# Substitutions in a minibinder against ribosome hibernation promoting factor

Target, ribosome hibernation promoting factor from an Omnitrophica bacterium: MDIRISGRHFEITDALKQHVEKRVENFEKYLHTIIDVHVILSVEKYRHCAEISVFGKRLKFTEKSVDTDMYSAIDKVCVRVEKALRRHKDKIKVYRKKDNKKRTVEAVAGDINS

Starting binder, 66 residues: SPEEEQKRRDVAMITDHVLERLREAREEGRVPESARSMVRRASKHFDEAVVREAVALALERLEAEQ

This is the structural model for those sequences.
């Protein structure tokens, strides 16, 4: 998993970078098929925005959060990403069950599935 | 066939993603990740032939934007 962190209109401190990396590294616990994670941090006056884009096998989405503190914005967006990863993981489980059951039936019946 | 349709969808998704990364690197004045590196990383989870096709398409589209 490749993690890229970009700052807009402010310098990312080592402490902030380590916090982001630690939170993002936990995403692999949900799905091992994550390939790229891009974190974009921005500040406009008192609005701290954190955006995370995730790319992987059958997986591409973006989450965004805003807060008055950058650490809070990061934590909020990470929770949103973790929820999205969990939903995607659950979707894969259902699909694999149906696919295995359907393959068995199709092997016997010869049905076609698109 | 369903497998061929899935490969086409994978090529399209990877192409769009790689193109986004290349554009971002160009806009930020960074040296982009090499095609070889992108293929190696993505091939852990996708068919290598699918990844190679997608990376090649992304590079062609990026050059056409010049």
């Amino acid at each position: 998993m490749d993690i890229r962190i970009s700052g807009r209109h402010f310098e990312i401190t080592d402490a902030l970078k380590q916090h982001v990396e630690k939170r993002v590294e936990n995403f692999e616990k949900y799905l091992h098929t994550i390939i790229d994670v891009h974190v974009i941090l921005s500040v406009e006056k008192y609005r701290h925005c954190a955006e995370i884009s995730v790319f992987g096998k059958r997986l591409k989405f973006t989450e965004k959060s805003v807060d008055t503190d950058m650490y809070s914005a990061i934590d909020k967006v990470c929770v949103r990403v973790e929820k999205a990863l969990r939903r995607h993981k659950d979707k894969i489980k259902v699909y694999r069950k149906k696919d295995n059951k359907k393959r068995t039936v199709e092997a016997v019946a010869g049905d076609i599935n698109s | 066939s369903p497998e061929e349709e899935q490969k086409r969808r994978d090529v399209a998704m990877i192409t769009d993603h790689v193109l986004e990364r290349l554009r971002e690197a160009r806009e930020e004045g960074r040296v982009p990740e090499s095609a070889r590196s992108m293929v190696r990383r993505a091939s852990k989870h996708f068919d290598e032939a699918v990844v190679r096709e997608a990376v090649a398409l992304a590079l062609e589209r990026l050059e056409a934007e010049q």

The site combines a strand surface with neighbouring loops. The target's strands present acidic Asp2 and Asp36, basic Arg4 and Lys60, and hydrophobic Ile35 and Phe55, while the loops supply His32, Thr33, Lys57 and Arg58. The binder meets this surface with its first two helices and the loop after the second.

All structures and binding effects here are computed and would need confirming by experiment. Each round makes one substitution in the reference, the best design up to that point.

## Round 1: H17N

With H17N, the complex is predicted to be far more loosely bound. The binder's His17, on helix 1, hydrogen-bonds to target Asp36 and rests against both Asp36 and Phe55. The variant has no reliable pose, so its contacts cannot be read. Asparagine can donate a hydrogen bond, but may lack the necessary reach and ring surface.

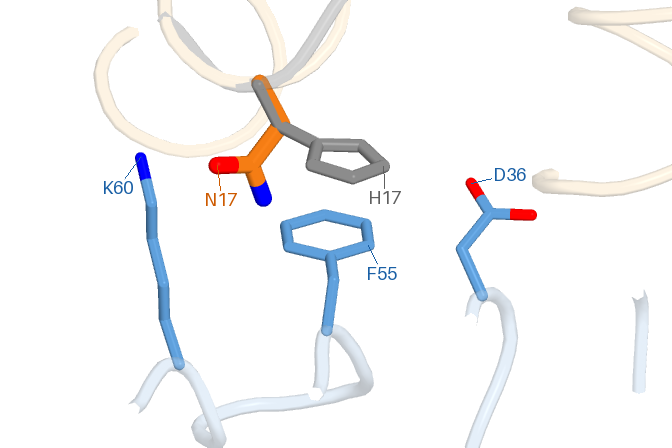
H17N laid onto the earlier design's pose near target Asp36, Phe55 and Lys60, with the old side chain gray, the new one orange and target residues blue. Throughout, dashed lines are the polar contacts of just the one model drawn; a bond that most other predictions lack is treated as absent in the text.

## Round 2: H45S

I'd call H45S a heavy loser for predicted binding. At the end of helix 2, the binder's His45 lies against target Thr33, Ile35 and Lys57, hydrogen-bonding to the His32 backbone and, through its own backbone, to Lys57. Serine keeps only the Ile35 contact and is probably too small to span these loops. Binder Glu20 also loses its salt bridge to target Lys60.

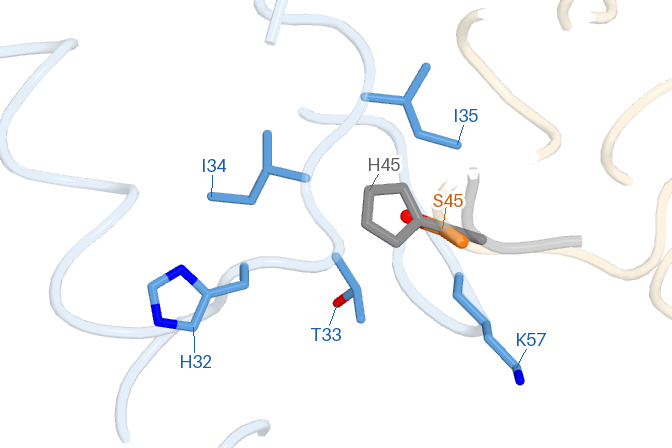
H45S with target His32, Thr33, Ile34, Ile35 and Lys57.

## Round 3: F46D

The model says F46D greatly weakens the interface. The binder's Phe46, in the loop after helix 2, nestles against target Ile35, Phe55, Gly56 and Lys57. The aspartate variant cannot be placed with confidence. A short, charged side chain is plausibly a poor fit for this largely nonpolar patch.

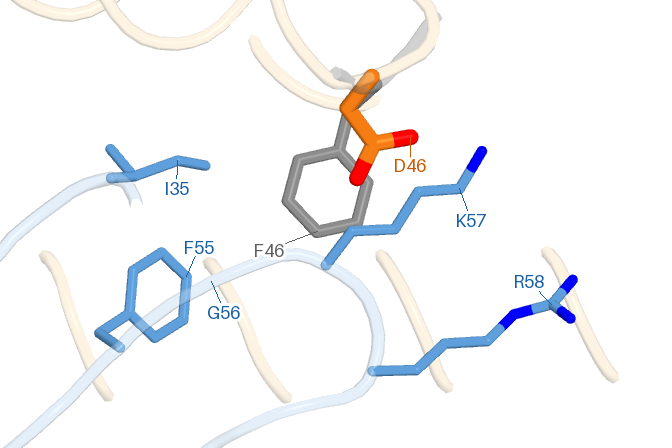
F46D laid onto the earlier design's pose near target Ile35, Phe55, Gly56, Lys57 and Arg58.

## Round 4: E28T

Given E28T, the binder will likely bind no differently. Its Glu28, on helix 1, only grazes target Ser6, and threonine only grazes Arg8, suggesting a peripheral position. The starting design remains the reference.

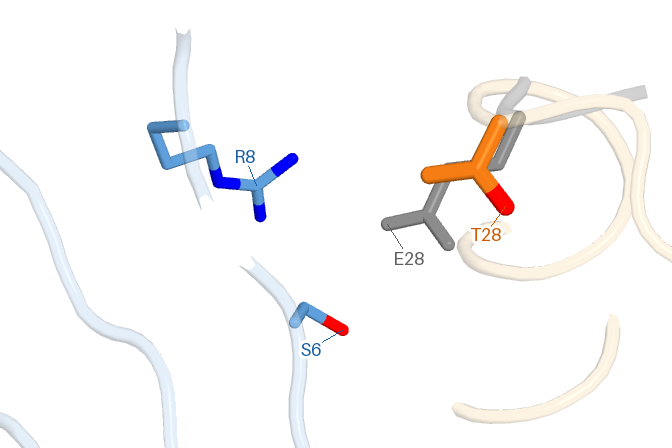
E28T with target Ser6 and Arg8.

## Round 5: A42I

A42I: a better binder by prediction, and the new reference. On helix 2, the binder's Ala42 hardly reaches target Ile35, whereas isoleucine packs against it. Covering that hydrophobic side chain is a plausible source of the gain.

Other contacts shift too. Binder Glu24 settles against target His38 and binder Glu28 hydrogen-bonds to Ser6, while binder Arg21 and Phe46 lose packing on target Asp36 and Phe55, respectively.

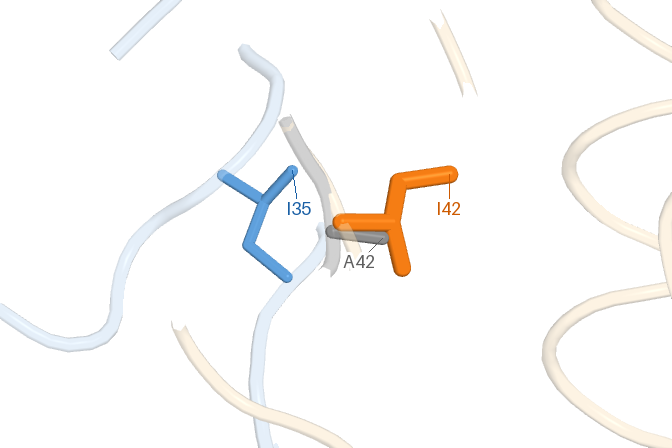
A42I with target Ile35.

## Round 6: I42M

The I42M variant is predicted to engage the target about as strongly as the reference. Methionine only brushes target Ile35 and Asp36, so close packing on Ile35 cannot be the whole story at this position. A new hydrogen bond from binder Gln6 to target Arg58 and restored packing of binder Arg21 on Asp36 may compensate. Ile42 stays.

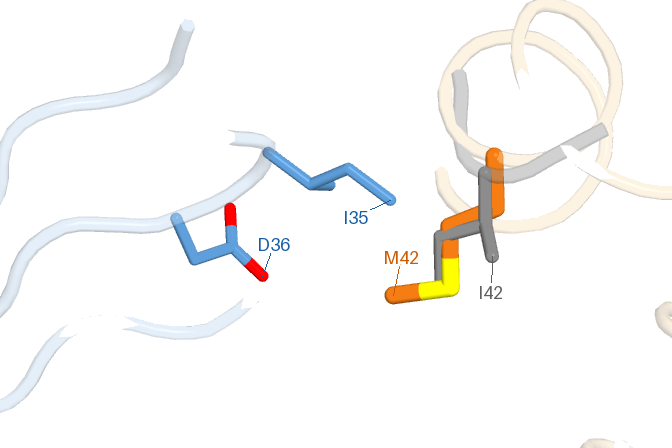
I42M with target Ile35 and Asp36.

## Round 7: F46L

With F46L, the modelled complex seems far more loosely bound. Leucine touches target Ile35 and Lys57 just as phenylalanine does in the reference, and binder Met13 and Ile14 gain contacts with target Arg58 and Phe55, respectively. The contacts do not explain the loss, although a flat aromatic ring may fit here in a way leucine cannot.

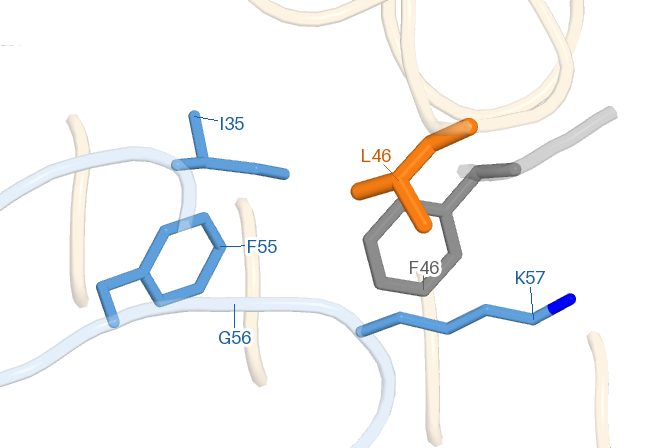
F46L with target Ile35, Phe55, Gly56 and Lys57.

## Round 8: E20S

I'd call E20S neutral for predicted binding. The binder's Glu20, on helix 1, forms a salt bridge with target Lys60, while serine makes no lasting contact. Binder Asp16, one helical turn away, takes over the bridge, which probably cushions the change. Glu20 is kept.

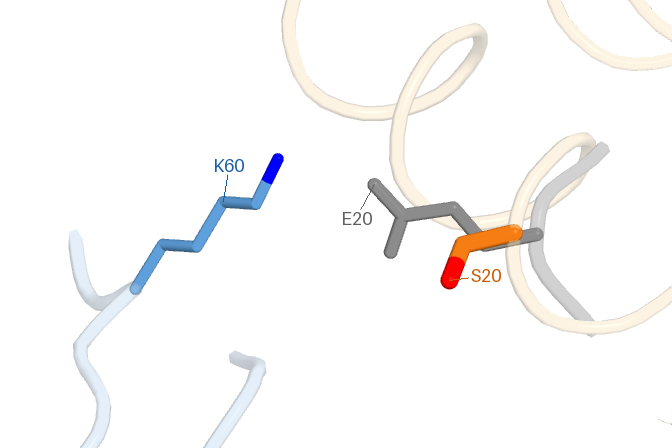
E20S with target Lys60.

## Round 9: E20N

The model says E20N leaves the interface about as strong. Asparagine likewise holds no contact with the target, and binder Asp16 again pairs with target Lys60. The reference is unchanged, and it appears that either acid can serve this lysine.

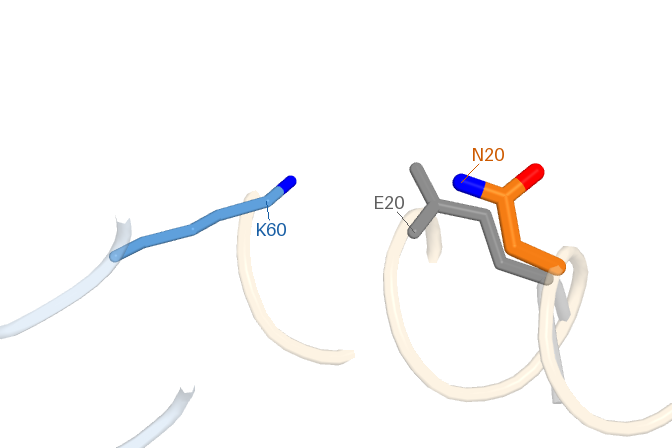
E20N with target Lys60.

## Round 10: R41N

Given R41N, the binder will likely bind the target worse. Its Arg41, on helix 2, leans on target Asp2 and forms a salt bridge with Asp36. The shorter, neutral asparagine only skims Asp2 and Ile35. Binder Glu33 now sits near Asp2, and binder His17 loses its packing on Asp36. Removing a positive charge beside these target acids is the likely cost.

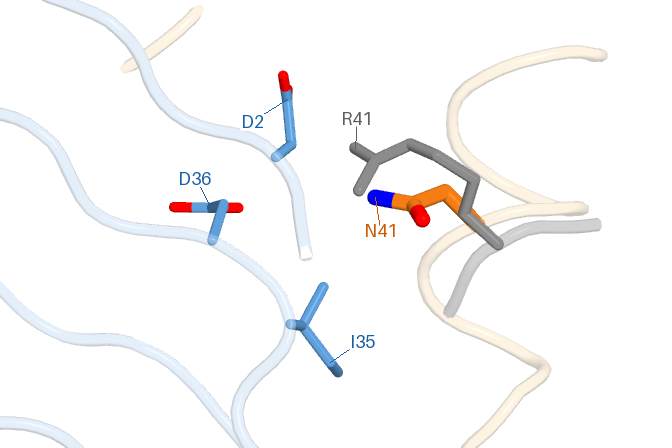
R41N with target Asp2, Ile35 and Asp36.

## Round 11: E28N

E28N: no appreciable change in predicted binding, and no change of reference. The binder's Glu28 hydrogen bond to target Ser6 disappears, and asparagine finds no stable partner. Binder Glu24 shifts its hydrogen bond from target His38 to Ser6, suggesting that this polar edge rearranges easily.

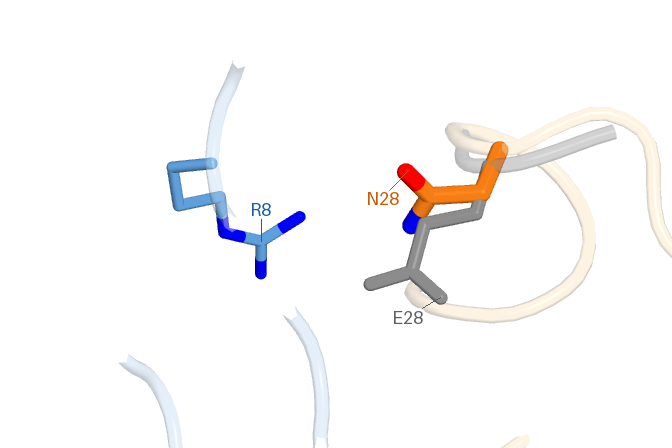
E28N with target Arg8, showing the old binder laid onto the new pose.

## Round 12: H17L

The H17L variant is predicted to engage the target far less strongly than the reference, and its pose is uncertain. Leucine offers a nonpolar surface for target Phe55 but cannot hydrogen-bond to Asp36. Taken with the asparagine result, this suggests that the position needs histidine's combination of ring and polar nitrogen.

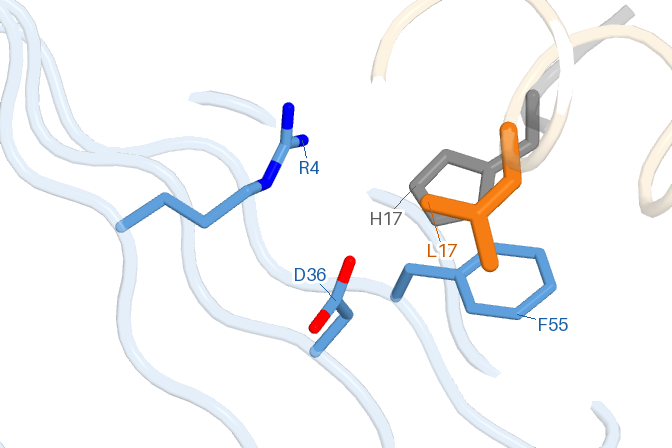
H17L with target Arg4, Asp36 and Phe55.

## Round 13: F46Y

With F46Y, the modelled complex seems more tightly bound, and this variant becomes the reference. Tyrosine keeps the contacts with target Ile35 and Lys57, extends to Gly56 and Arg58, and hydrogen-bonds to the backbone of both. Its hydroxyl probably anchors the loop while the ring preserves the packing.

Binder Met13 also gains contact with target Arg58 and Leu59, and binder Ile14 with Phe55, while the bond between binder Glu28 and target Ser6 is lost.

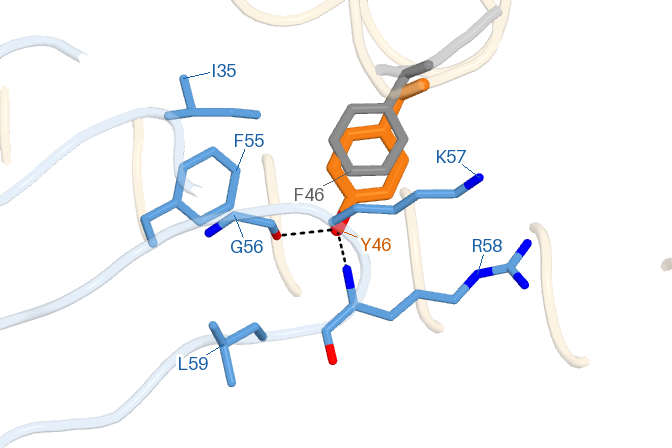
F46Y with target Ile35, Phe55, Gly56, Lys57, Arg58 and Leu59.

## Round 14: M13I

I'd call M13I a loser for predicted binding. On helix 1, the binder's Met13 lies along target Arg58, Leu59 and Lys60, and isoleucine touches the same residues. The contacts leave the loss unexplained, though flexible methionine may follow this surface better than a β-branched side chain.

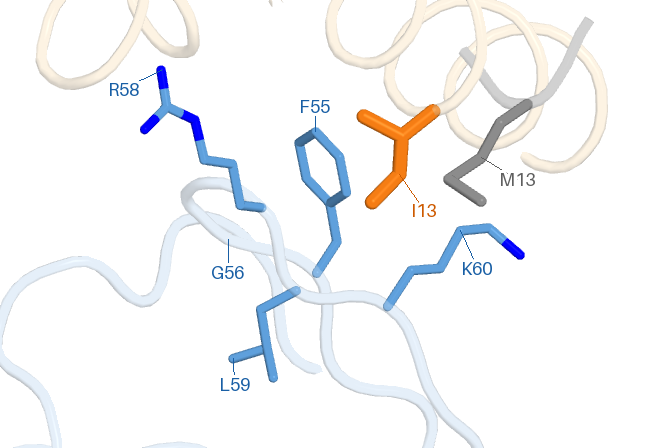
M13I with target Phe55, Gly56, Arg58, Leu59 and Lys60.

## Round 15: D10F

The model says D10F weakens the interface. In the reference, the binder's Asp10, on helix 1, forms a salt bridge with target Arg58. Phenylalanine rests on that arginine instead, apparently a poor trade for the charge pair. Binder Gln6 and Met13 also lose contact with target Arg58 and Leu59, respectively.

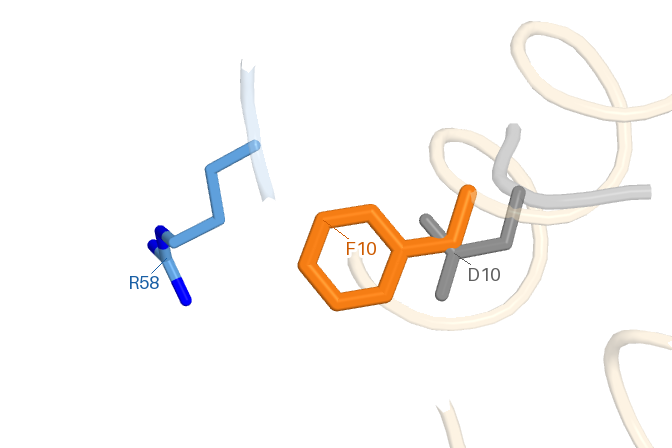
D10F with target Arg58.

## Round 16: Y46T

Given Y46T, the binder will likely bind the target worse. Threonine makes no lasting contact, giving up tyrosine's packing and its hydrogen bonds to the backbone of target Gly56 and Arg58. A hydroxyl seems of little use here without the ring that carries it to the loop.

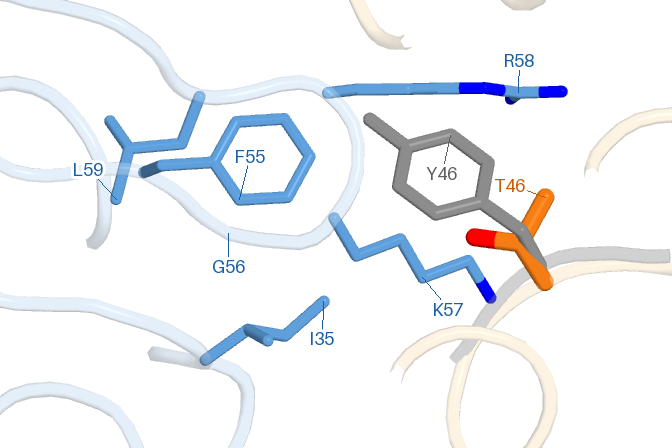
Y46T with target Ile35, Phe55, Gly56, Lys57, Arg58 and Leu59.

## Round 17: R41M

R41M: a worse binder by prediction. Methionine is long enough to lie against target Asp2 and Ile35, but cannot replace arginine's salt bridge to Asp36. As with asparagine, binder Glu33 ends up near Asp2 and binder His17 loses packing on Asp36. Both results point to a need for charge that length alone does not meet.

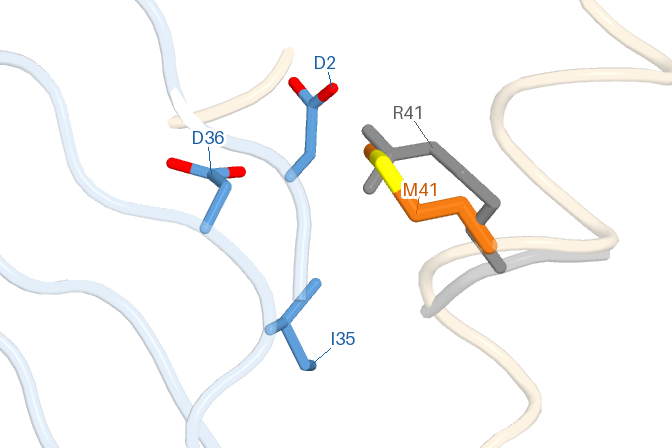
R41M with target Asp2, Ile35 and Asp36.

## The resulting design

The best design is the round 13 variant, A42I/F46Y. It is predicted to bind far better than the starting binder, and its interface is modelled with confidence.

Final sequence: SPEEEQKRRDVAMITDHVLERLREAREEGRVPESARSMVRRISKHYDEAVVREAVALALERLEAEQ

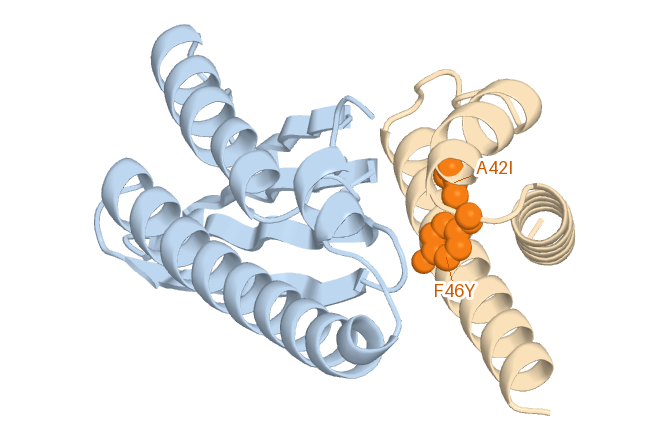
The whole final complex, with the target pale blue, the binder pale orange and the side chains changed by A42I/F46Y as orange spheres.

## What this target wants

The predictions favor rings at three binder positions: His17 against target Asp36 and Phe55, His45 against target His32, Thr33 and Ile35, and an aromatic at 46. Tyrosine does best there, probably because it also bonds to the backbone of target Gly56 and Arg58. Beside target Ile35, binder position 42 favors a hydrophobic side chain larger than alanine, with isoleucine and methionine comparable. Position 13 prefers methionine to isoleucine.

The favored charge pairs are binder Arg41 with target Asp36 and binder Asp10 with target Arg58. Binder positions 20 and 28 tolerate the small polar residues tried, though tolerance at 20 may depend on binder Asp16. The salt bridges from binder Arg21 to target Asp2 and Asp36, and from binder Glu24 to target Arg4, are present in both the starting and final designs but remain untested.

The predictions argue against replacing the rings at 17, 45 or 46 with smaller or aliphatic side chains, and against trading the charges at 10 or 41 for neutral packing.